# Fitting a nanobody to a DUF503 protein

How does a binder grip a surface where oily side chains sit among charged ones? Covering hydrophobic groups releases water, but burying a charge without a partner is costly. That is the problem posed by our target, a DUF503 domain-containing protein from an unclassified Fusibacter.

Target sequence: MEEDLMTIAVMTVILYTPMCHDLKCKRRIVKSTKDKLSGHFNVSVAECDYHEDYHRALIGIAMIGSDARYLEAKIQTVINFLEKTVTVDFDIVEQTIEKW

Starting nanobody: EVQLVESGGGTVQPGGSLRLSCEVSGTNIRILRAGWDRQAPGKQRELVATISSRGKTYYADSVKGRFAISRDKDKNTVYLEMNNLKPEDTAVYYCDVIVLFLLTSRLSVSWGQGTQVTVSS

The predicted pose of the binder on its target:
């Protein structure tokens, strides 16, 4: 039917930081998570919400590719990486793949 | 819209037990993380316990080993079993949840109105 010219994958992850007592503690965990993701994958990563809440953070992760199947596999690889490397609990809030 | 109703509070003697319940209602929602906060008179609100959608729990040091959080996904209900209660546990307990609205993929953090727990001789 169609060719994949450009495909965008977006994934949002909520991190839980119940052990934190201030924003400095949470921001350190967020920075560590962002650095690990950017250092291991070619992704754009940002804190997207809950900036003033020291018990949670919403992290956005985006990547571009030419093939939706490849991006689906890469999303799963990122999830597995988070499960192995992030020291706090998290949930995947949403993941989408959009052709552009 | 999300509504939270806490129940199960009351007055008990030191060493007693209580079970708090939090029923969460709303259309096309999924509870991601739930927990309990408490606020004693003249003190700041503090986190007591949380449970994620994956079942992972966290407890404040002051309640670890005495309190147990659990959830029933079929009933959208979160429980806090409180054992060996102490006067220091006297507070209003608030259920808090992070809810995903399935139709819009939006998140909401909501708190209930609270239930009183009093530990006195």
């Amino acid at each position: 039917m169609e060719e994949d010219l450009m495909t965008i994958a977006v994934m949002t992850v909520i991190l839980y930081t119940p052990m934190c007592h201030d924003l400095k503690c949470k921001r350190r965990i967020v920075k560590s998570t962002k650095d690990k993701l950017s250092g291991h994958f070619n992704v754009s990563v940002a804190e997207c919400d809950y900036h003033e809440d020291y018990h949670r953070a919403l992290i956005g992760i985006a990547m571009i590719g030419s093939d939706a199947r490849y991006l689906e596999a890469k999303i799963q690889t990122v999830i597995n990486f988070l499960e192995k490397t992030v020291t706090v609990d998290f949930d995947i809030v949403e993941q989408t793949i959009e052709k552009w | 819209e999300v509504q939270l109703v806490e129940s199960g509070g009351g007055t008990v003697q030191p060493g007693g037990s209580l079970r708090l319940s939090c029923e969460v209602s709303g259309t096309n929602i999924r509870i991601l993380r739930a927990g309990w906060d408490r606020q004693a008179p003249g003190k700041q609100r503090e986190l007591v316990a949380t449970i994620s959608s994956r079942g992972k729990t966290y407890y404040a040091d002051s309640v670890k080993g005495r309190f147990a959080i659990s959830r029933d996904k079929d009933k959208n209900t979160v429980y806090l079993e409180m054992n060996n209660l102490k006067p220091e546990d006297t507070a209003v307990y608030y259920c808090d949840v992070i809810v995903l609205f399935l139709l819009t993929s939006r998140l909401s953090v909501s708190w209930g109105q609270g239930t009183q727990v009093t530990v006195s001789s």

All structures and binding effects here are computed, and none is measured. Residues are numbered sequentially along each chain, without an antibody numbering scheme. Each mutant is made from and compared with the working design, the best so far. Initially that is the starting nanobody, which has no reliable predicted pose on the target.

## Mutant 1

Problem: What is the expected binding outcome of R54K+S105T+L107F?

Solution: Probably diminished binding. The binder keeps a positive charge at CDR2 position 54, while CDR3 gains a methyl group at 105 and an aromatic ring at 107. Neither version docks convincingly, so contacts cannot explain the decline.

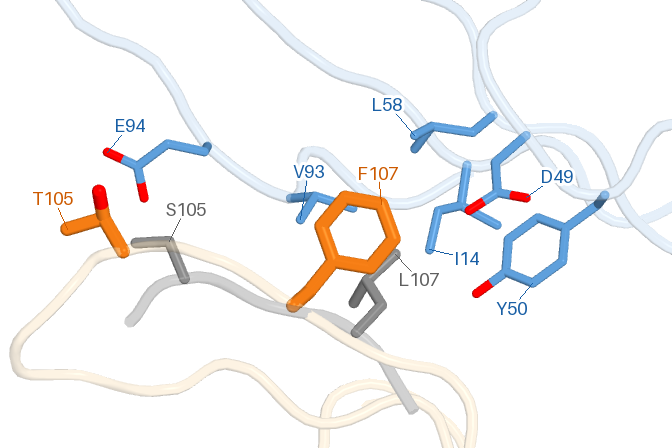
L107F and S105T near target Ile14, Tyr50, Val93 and Glu94, with old side chains gray, new ones orange and target residues blue. Here and below, any dashes link polar atoms that lie close in one sampled model; the discussion ignores those that don't recur across predictions.

## Mutant 2

Problem: What is the predicted effect of L107I on binding?

Solution: Negative. Isoleucine matches leucine in size but branches closer to the backbone, which can restrict a loop such as CDR3. Without a trustworthy pose, that remains only a possible cause.

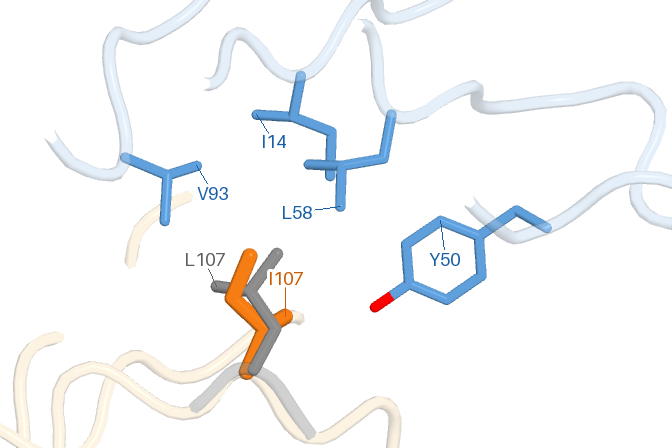
L107I near target Ile14, Tyr50, Leu58 and Val93.

## Mutant 3

Problem: Is S53R+S105N+L107I predicted to bind more tightly than the working design?

Solution: No, the prediction is weaker binding. A long cation replaces a small hydroxyl in CDR2, and CDR3 receives an amide and the same isoleucine. The placement stays uncertain, leaving no contacts to interpret.

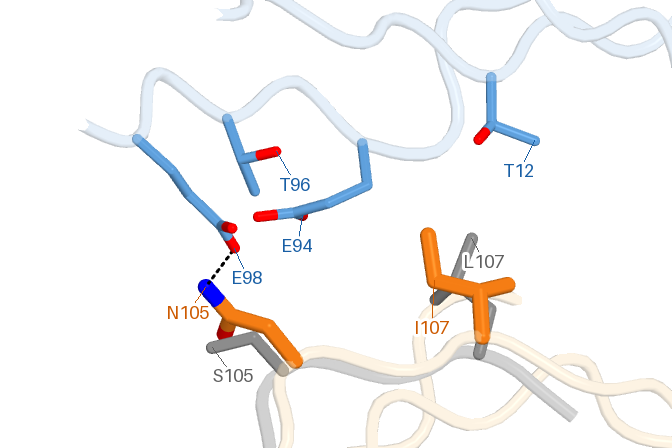
L107I and S105N near target Thr12, Glu94, Thr96 and Glu98, with the old binder laid onto the new pose.

## Mutant 4

Problem: How is L107N+V109L expected to affect binding?

Solution: Binding probably diminishes. CDR3 trades a hydrophobic side chain for a polar one at 107 and gains bulk at 109. No dependable pose emerges to show which mutation matters.

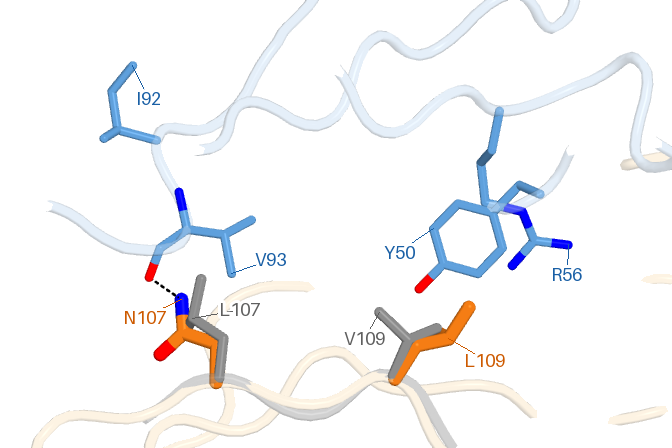
L107N and V109L near target Tyr50, Arg56, Ile92 and Val93, with the old binder laid onto the new pose.

## Mutant 5

Problem: What effect is predicted for Y58L?

Solution: A negative one. This CDR2 position stays hydrophobic but loses its flat ring and hydroxyl. The binding mode is unresolved before and after, so the loss cannot be tied to a contact.

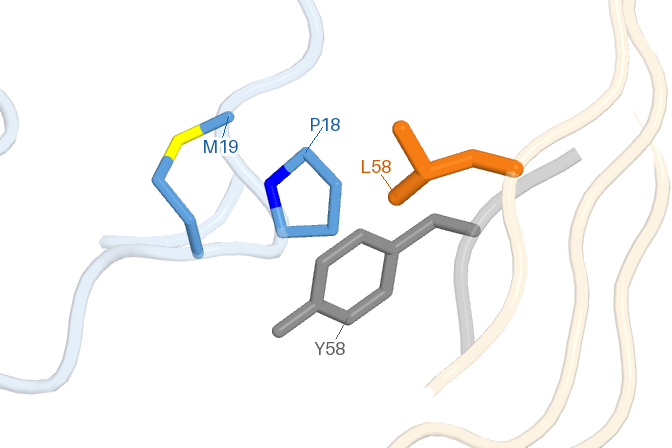
Y58L near target Pro18 and Met19.

## Mutant 6

Problem: Should S53N+D96S bind more tightly than the working design?

Solution: No, modelled binding is weaker. CDR2 gains an amide, and the base of CDR3 loses a negative charge. Again no credible pose explains the result, and the starting nanobody remains the working design.

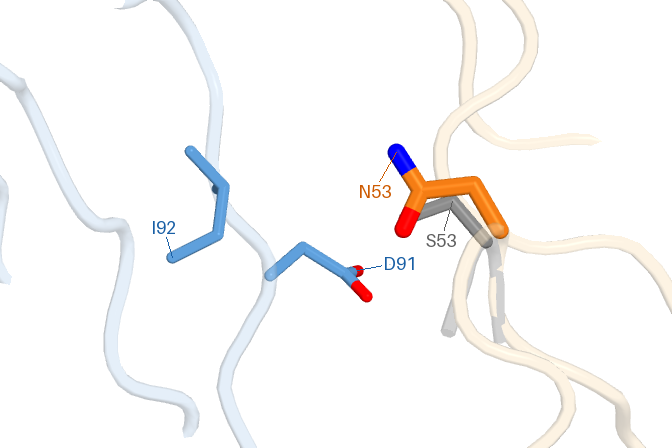
S53N near target Asp91 and Ile92, with the old binder laid onto the new pose.

## Mutant 7

Problem: What is the expected binding outcome of I98T+S105R?

Solution: Probably improved binding, and a confident pose appears. In CDR3, Thr98 hydrogen-bonds to target Arg56, which isoleucine's hydrocarbon side chain cannot do. Binder Arg105 hydrogen-bonds to the backbone of target Val93.

Both partners lie on strands, and these directional bonds may help fix the nanobody's orientation, although neither mutation is tested alone. This becomes the working design.

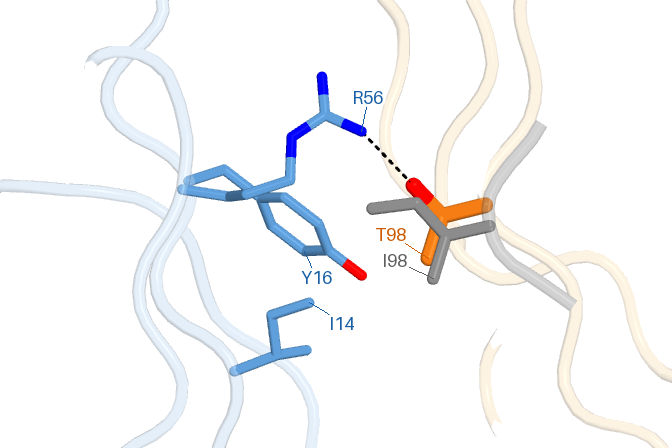
I98T near target Ile14, Tyr16 and Arg56.

## Mutant 8

Problem: What is the predicted effect of T98Y+L107R?

Solution: Negative, strongly so. In the working design, Thr98 bonds to target Arg56 and Leu107 rests against target Val93. Tyrosine may be too bulky for the first role, and arginine brings charge to a hydrophobic contact. The pose is no longer reliable.

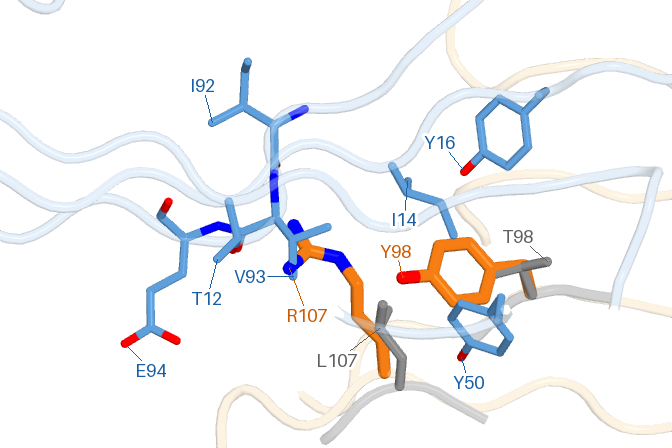
L107R and T98Y near target Ile14, Tyr16, Tyr50 and Val93, with the mutant laid onto the earlier pose.

## Mutant 9

Problem: Is R30L+S52R+S53W predicted to bind more tightly than the working design?

Solution: No, it is predicted to bind far more weakly. Arg30 in CDR1 only grazes target Ile92, but CDR2's Ser52 and Ser53 hydrogen-bond to target Asp89 and Asp91, respectively. Two very large replacements plausibly crowd this acidic stretch, and the mutant has no convincing pose.

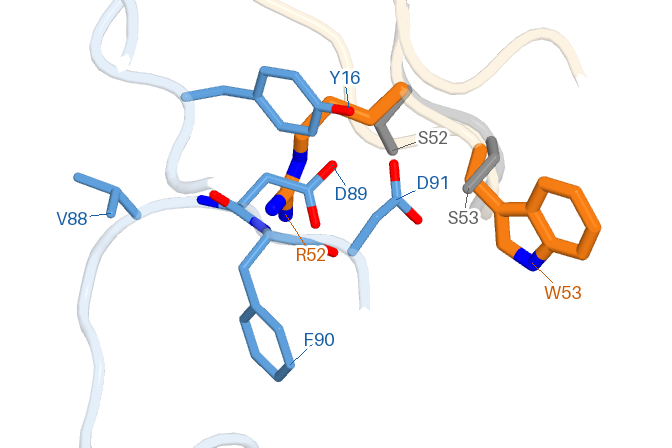
S52R and S53W near target Tyr16, Asp89 and Asp91, with the mutant laid onto the earlier pose.

## Mutant 10

Problem: How is S53N+Y58L+R105H expected to affect binding?

Solution: Binding probably falls sharply. Three contacts are disturbed together: binder Ser53 with target Asp91, Tyr58 with target Pro18 and Met19, and Arg105 with the target's Val93 backbone. Leucine lacks the ring's broad face and histidine lacks arginine's reach, but with the pose now uncertain, blame cannot be assigned.

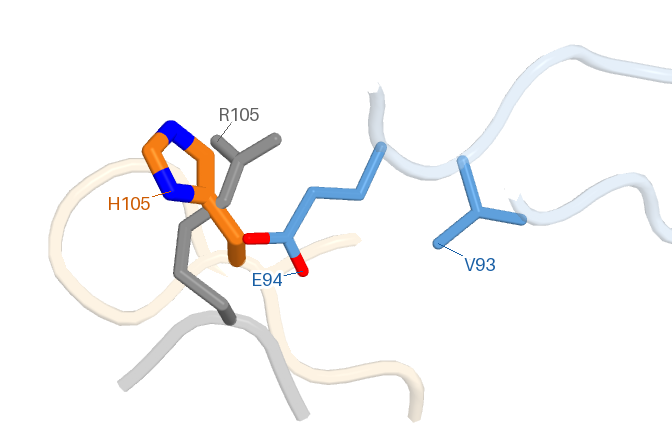
R105H near target Val93 and Glu94, with the mutant laid onto the earlier pose.

## Mutant 11

Problem: What effect is predicted for S52L?

Solution: A negative one. Leucine cannot make the hydrogen bond that binder Ser52 donates to target Asp89, and the pose becomes unreliable. The working design, as it stands, seems to depend on that bond.

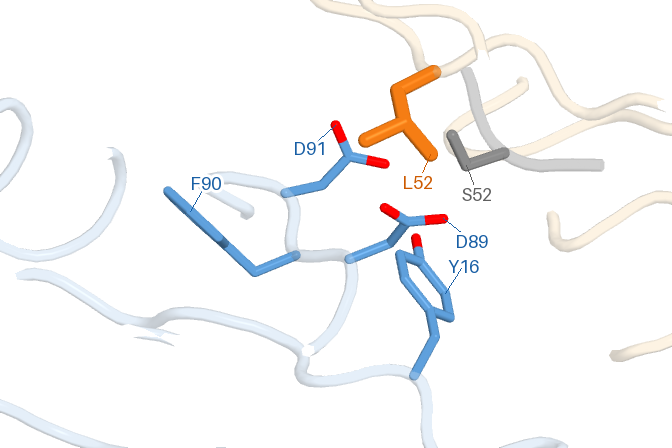
S52L near target Tyr16, Asp89, Phe90 and Asp91.

## Mutant 12

Problem: Should L32E+S53L bind more tightly than the working design?

Solution: No, modelled binding is much weaker, with no dependable pose. Leu32 in CDR1 lightly brushes target Tyr16 and Asp91, so glutamate would put one acid near another. Meanwhile, Leu53 cannot replace serine's hydrogen bond to that aspartate. Either could be responsible.

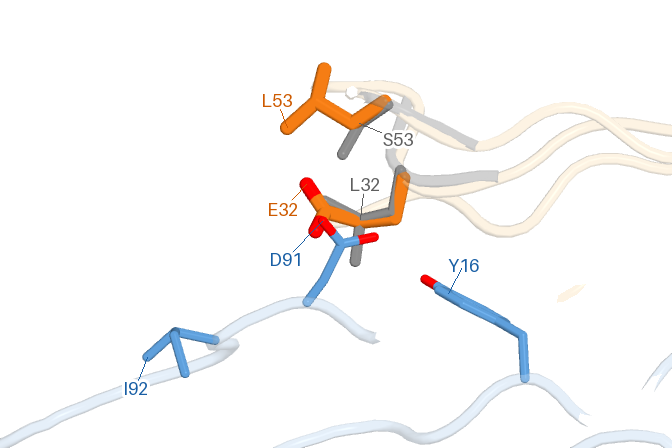
L32E and S53L near target Tyr16, Asp91 and Ile92, with the mutant laid onto the earlier pose.

## Mutant 13

Problem: What is the expected binding outcome of R33Y+T50V+K56N?

Solution: Probably much improved binding. Arg33 in CDR1 lies against target Tyr16 but also close to target Arg56, a like charge. Tyrosine keeps the packing and should remove the repulsion. In CDR2, Val50 packs against target Pro18, which threonine scarcely reaches. Binder Asn56 retains lysine's contact with target Asp89 and adds a hydrogen bond to it.

Elsewhere, binder Arg54 moves its salt bridge from target Asp89 to Glu83 on a helix, and Leu107 picks up target Ile14. The gain belongs to the three mutations as a set, and all enter the working design.

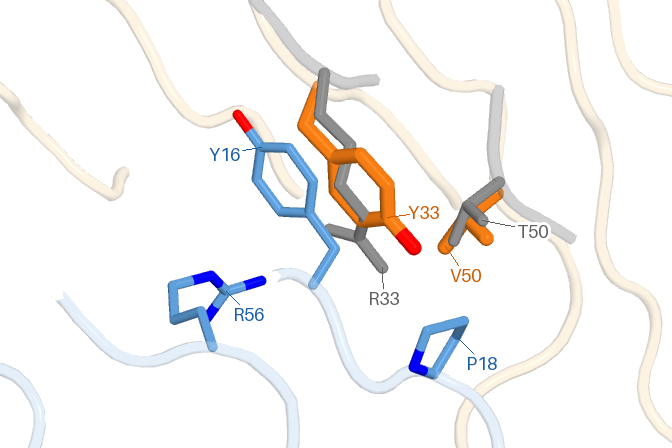
R33Y and T50V near target Tyr16, Pro18 and Arg56.

## Mutant 14

Problem: What is the predicted effect of S52L on the current working design?

Solution: Positive. Binder position 52 gives up its hydrogen bond to target Asp89, but leucine packs against both that residue and target Tyr16. Binder Tyr33 gains contact with target Arg56, while Leu32 loses its packing on target Asp91 and Leu107 on target Ile14.

Why does this differ from mutant 11? Binder Asn56 now also bonds to Asp89, which plausibly frees position 52 for a hydrophobic role. Leu52 joins the working design.

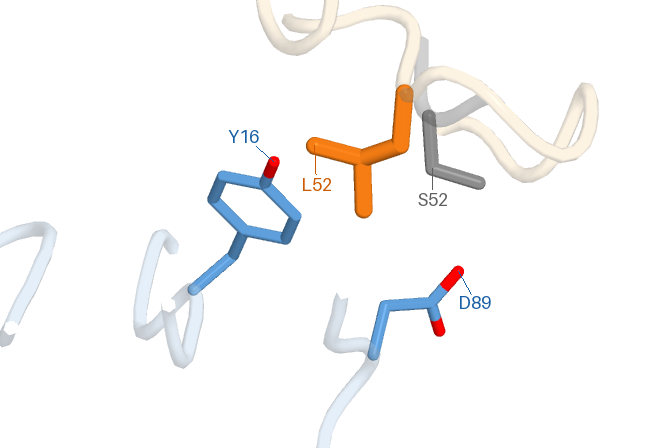
S52L near target Tyr16 and Asp89.

## Mutant 15

Problem: Is L32I+Y33F+S53V predicted to bind more tightly than the working design?

Solution: No, the prediction is far weaker binding. Binder Ile32 remains peripheral, and Phe33 preserves the packing on target Tyr16 and Arg56. Val53, however, loses serine's hydrogen bond to target Asp91.

Binder Arg54 switches from target Glu83 to Asp91, Asn56 stops packing on target Asp89, and framework Arg45 gains a backbone hydrogen bond to target Tyr54. The missing serine hydroxyl is a likely cause, though it is not isolated.

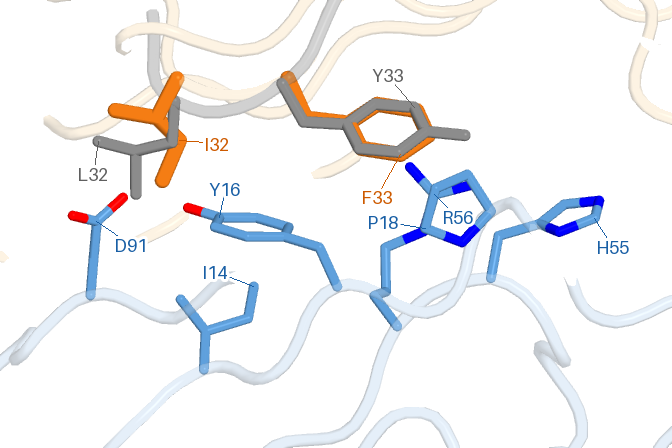
Y33F and L32I near target Ile14, Tyr16, Arg56 and Asp91.

## Mutant 16

Problem: How is Y33E+L107M expected to affect binding?

Solution: Binding probably drops steeply. Binder Glu33 still touches target Tyr16 and forms a salt bridge with target Arg56. Met107 keeps leucine's contacts with target Tyr50 and Val93 and adds Ile14. These contacts do not explain the drop. Stripping water from glutamate or ordering a flexible methionine may cost more than it returns.

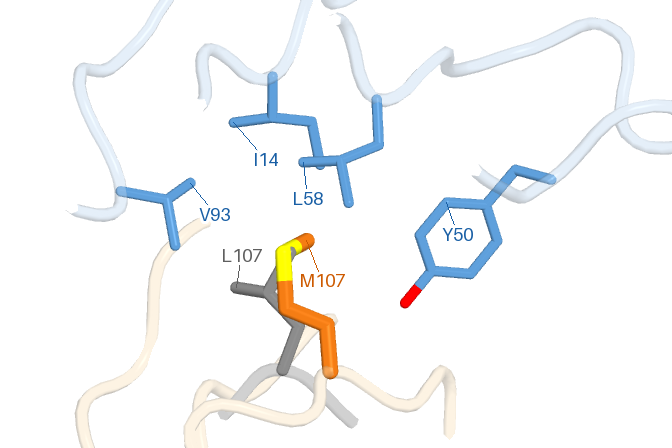
L107M near target Ile14, Tyr50, Leu58 and Val93.

## Mutant 17

Problem: What effect is predicted for T98E+L107V+V109D?

Solution: A strongly negative one, with no reliable pose. Binder Thr98 bonds to target Arg56, Val109 packs against that arginine and target Tyr50, and Leu107 covers Tyr50 and Val93. Two acids might seem attractive beside an arginine, but binder Asp96 already pairs with it. Excess negative charge and reduced hydrophobic cover could both hurt.

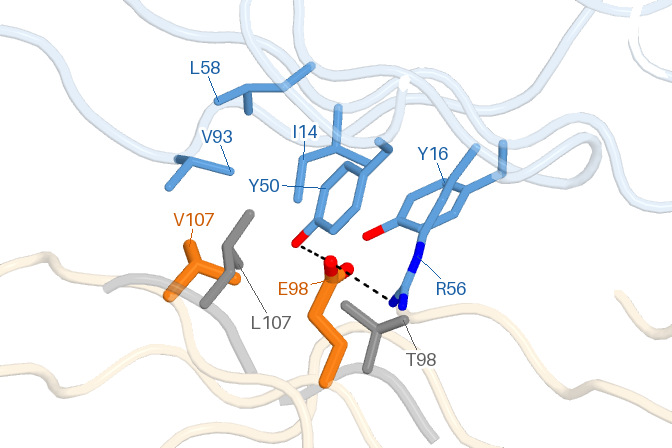
T98E and L107V near target Tyr16, Tyr50, Arg56 and Val93.

## Mutant 18

Problem: Should R105Y+L107V bind more tightly than the working design?

Solution: No, modelled binding is weaker. Binder Tyr105 still lies against target Glu94 but loses arginine's hydrogen bond to the Val93 backbone, along with the positive charge. Val107 keeps contact with target Tyr50 and Val93 and adds a backbone hydrogen bond to Tyr50, apparently too little to compensate.

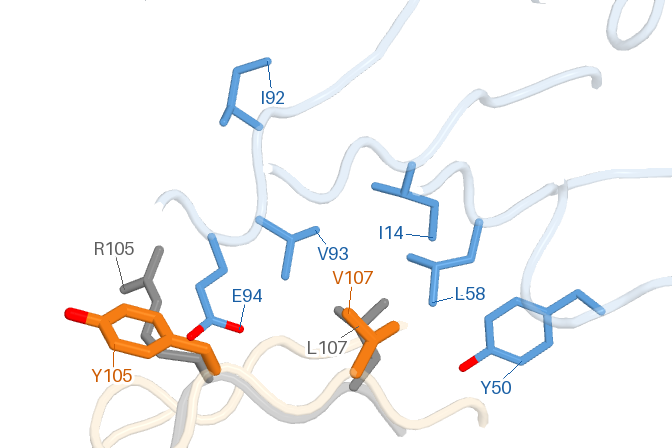
L107V and R105Y near target Tyr50, Val93 and Glu94.

## What the target wants

The best design is mutant 14, carrying R33Y+T50V+S52L+K56N+I98T+S105R. It has a confident modelled interface and is predicted to bind far better than the start.

Final sequence: EVQLVESGGGTVQPGGSLRLSCEVSGTNIRILYAGWDRQAPGKQRELVAVILSRGNTYYADSVKGRFAISRDKDKNTVYLEMNNLKPEDTAVYYCDVTVLFLLTRRLSVSWGQGTQVTVSS

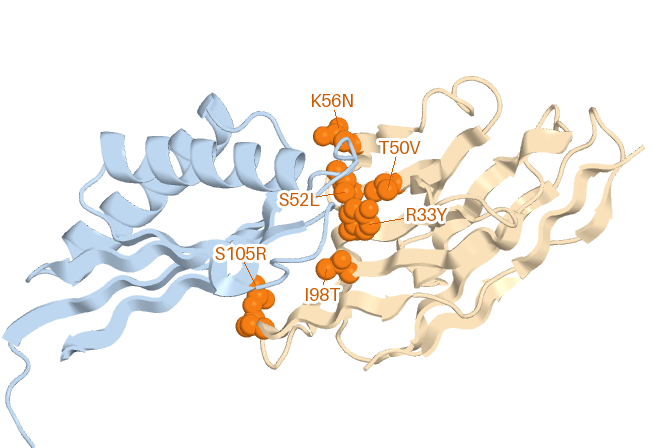
The final complex, with the target pale blue, the binder pale orange and side chains that differ from the start as orange spheres.

Around target Arg56, the predictions favor one acid, binder Asp96, with neutral neighbors: a small hydroxyl at 98, an aromatic ring at 33 and a compact hydrophobe at 109.

Along the target's acidic stretch, they favor hydrogen-bond donors. Binder Ser53 meets Asp91, Asn56 meets Asp89, and Arg54 pairs with Glu83 while bonding to the Phe90 backbone. In CDR3, a long donor, Arg105, reaches the target's Val93 backbone and lies against Glu94.

Hydrophobic packing completes the interface. Binder Tyr33 and Leu52 cover target Tyr16, Tyr58 covers Pro18 and Met19, framework Leu47 meets Pro18 and His55, and Leu107 covers Tyr50 and Val93.

The predictions discourage a positive charge at binder position 33, extra acids around target Arg56, and replacing Ser53 or Leu107, though most of this evidence comes from combined mutations. They favor trading a hydrogen bond for packing only when its polar partner has another donor, as Asp89 does once Asn56 is in place.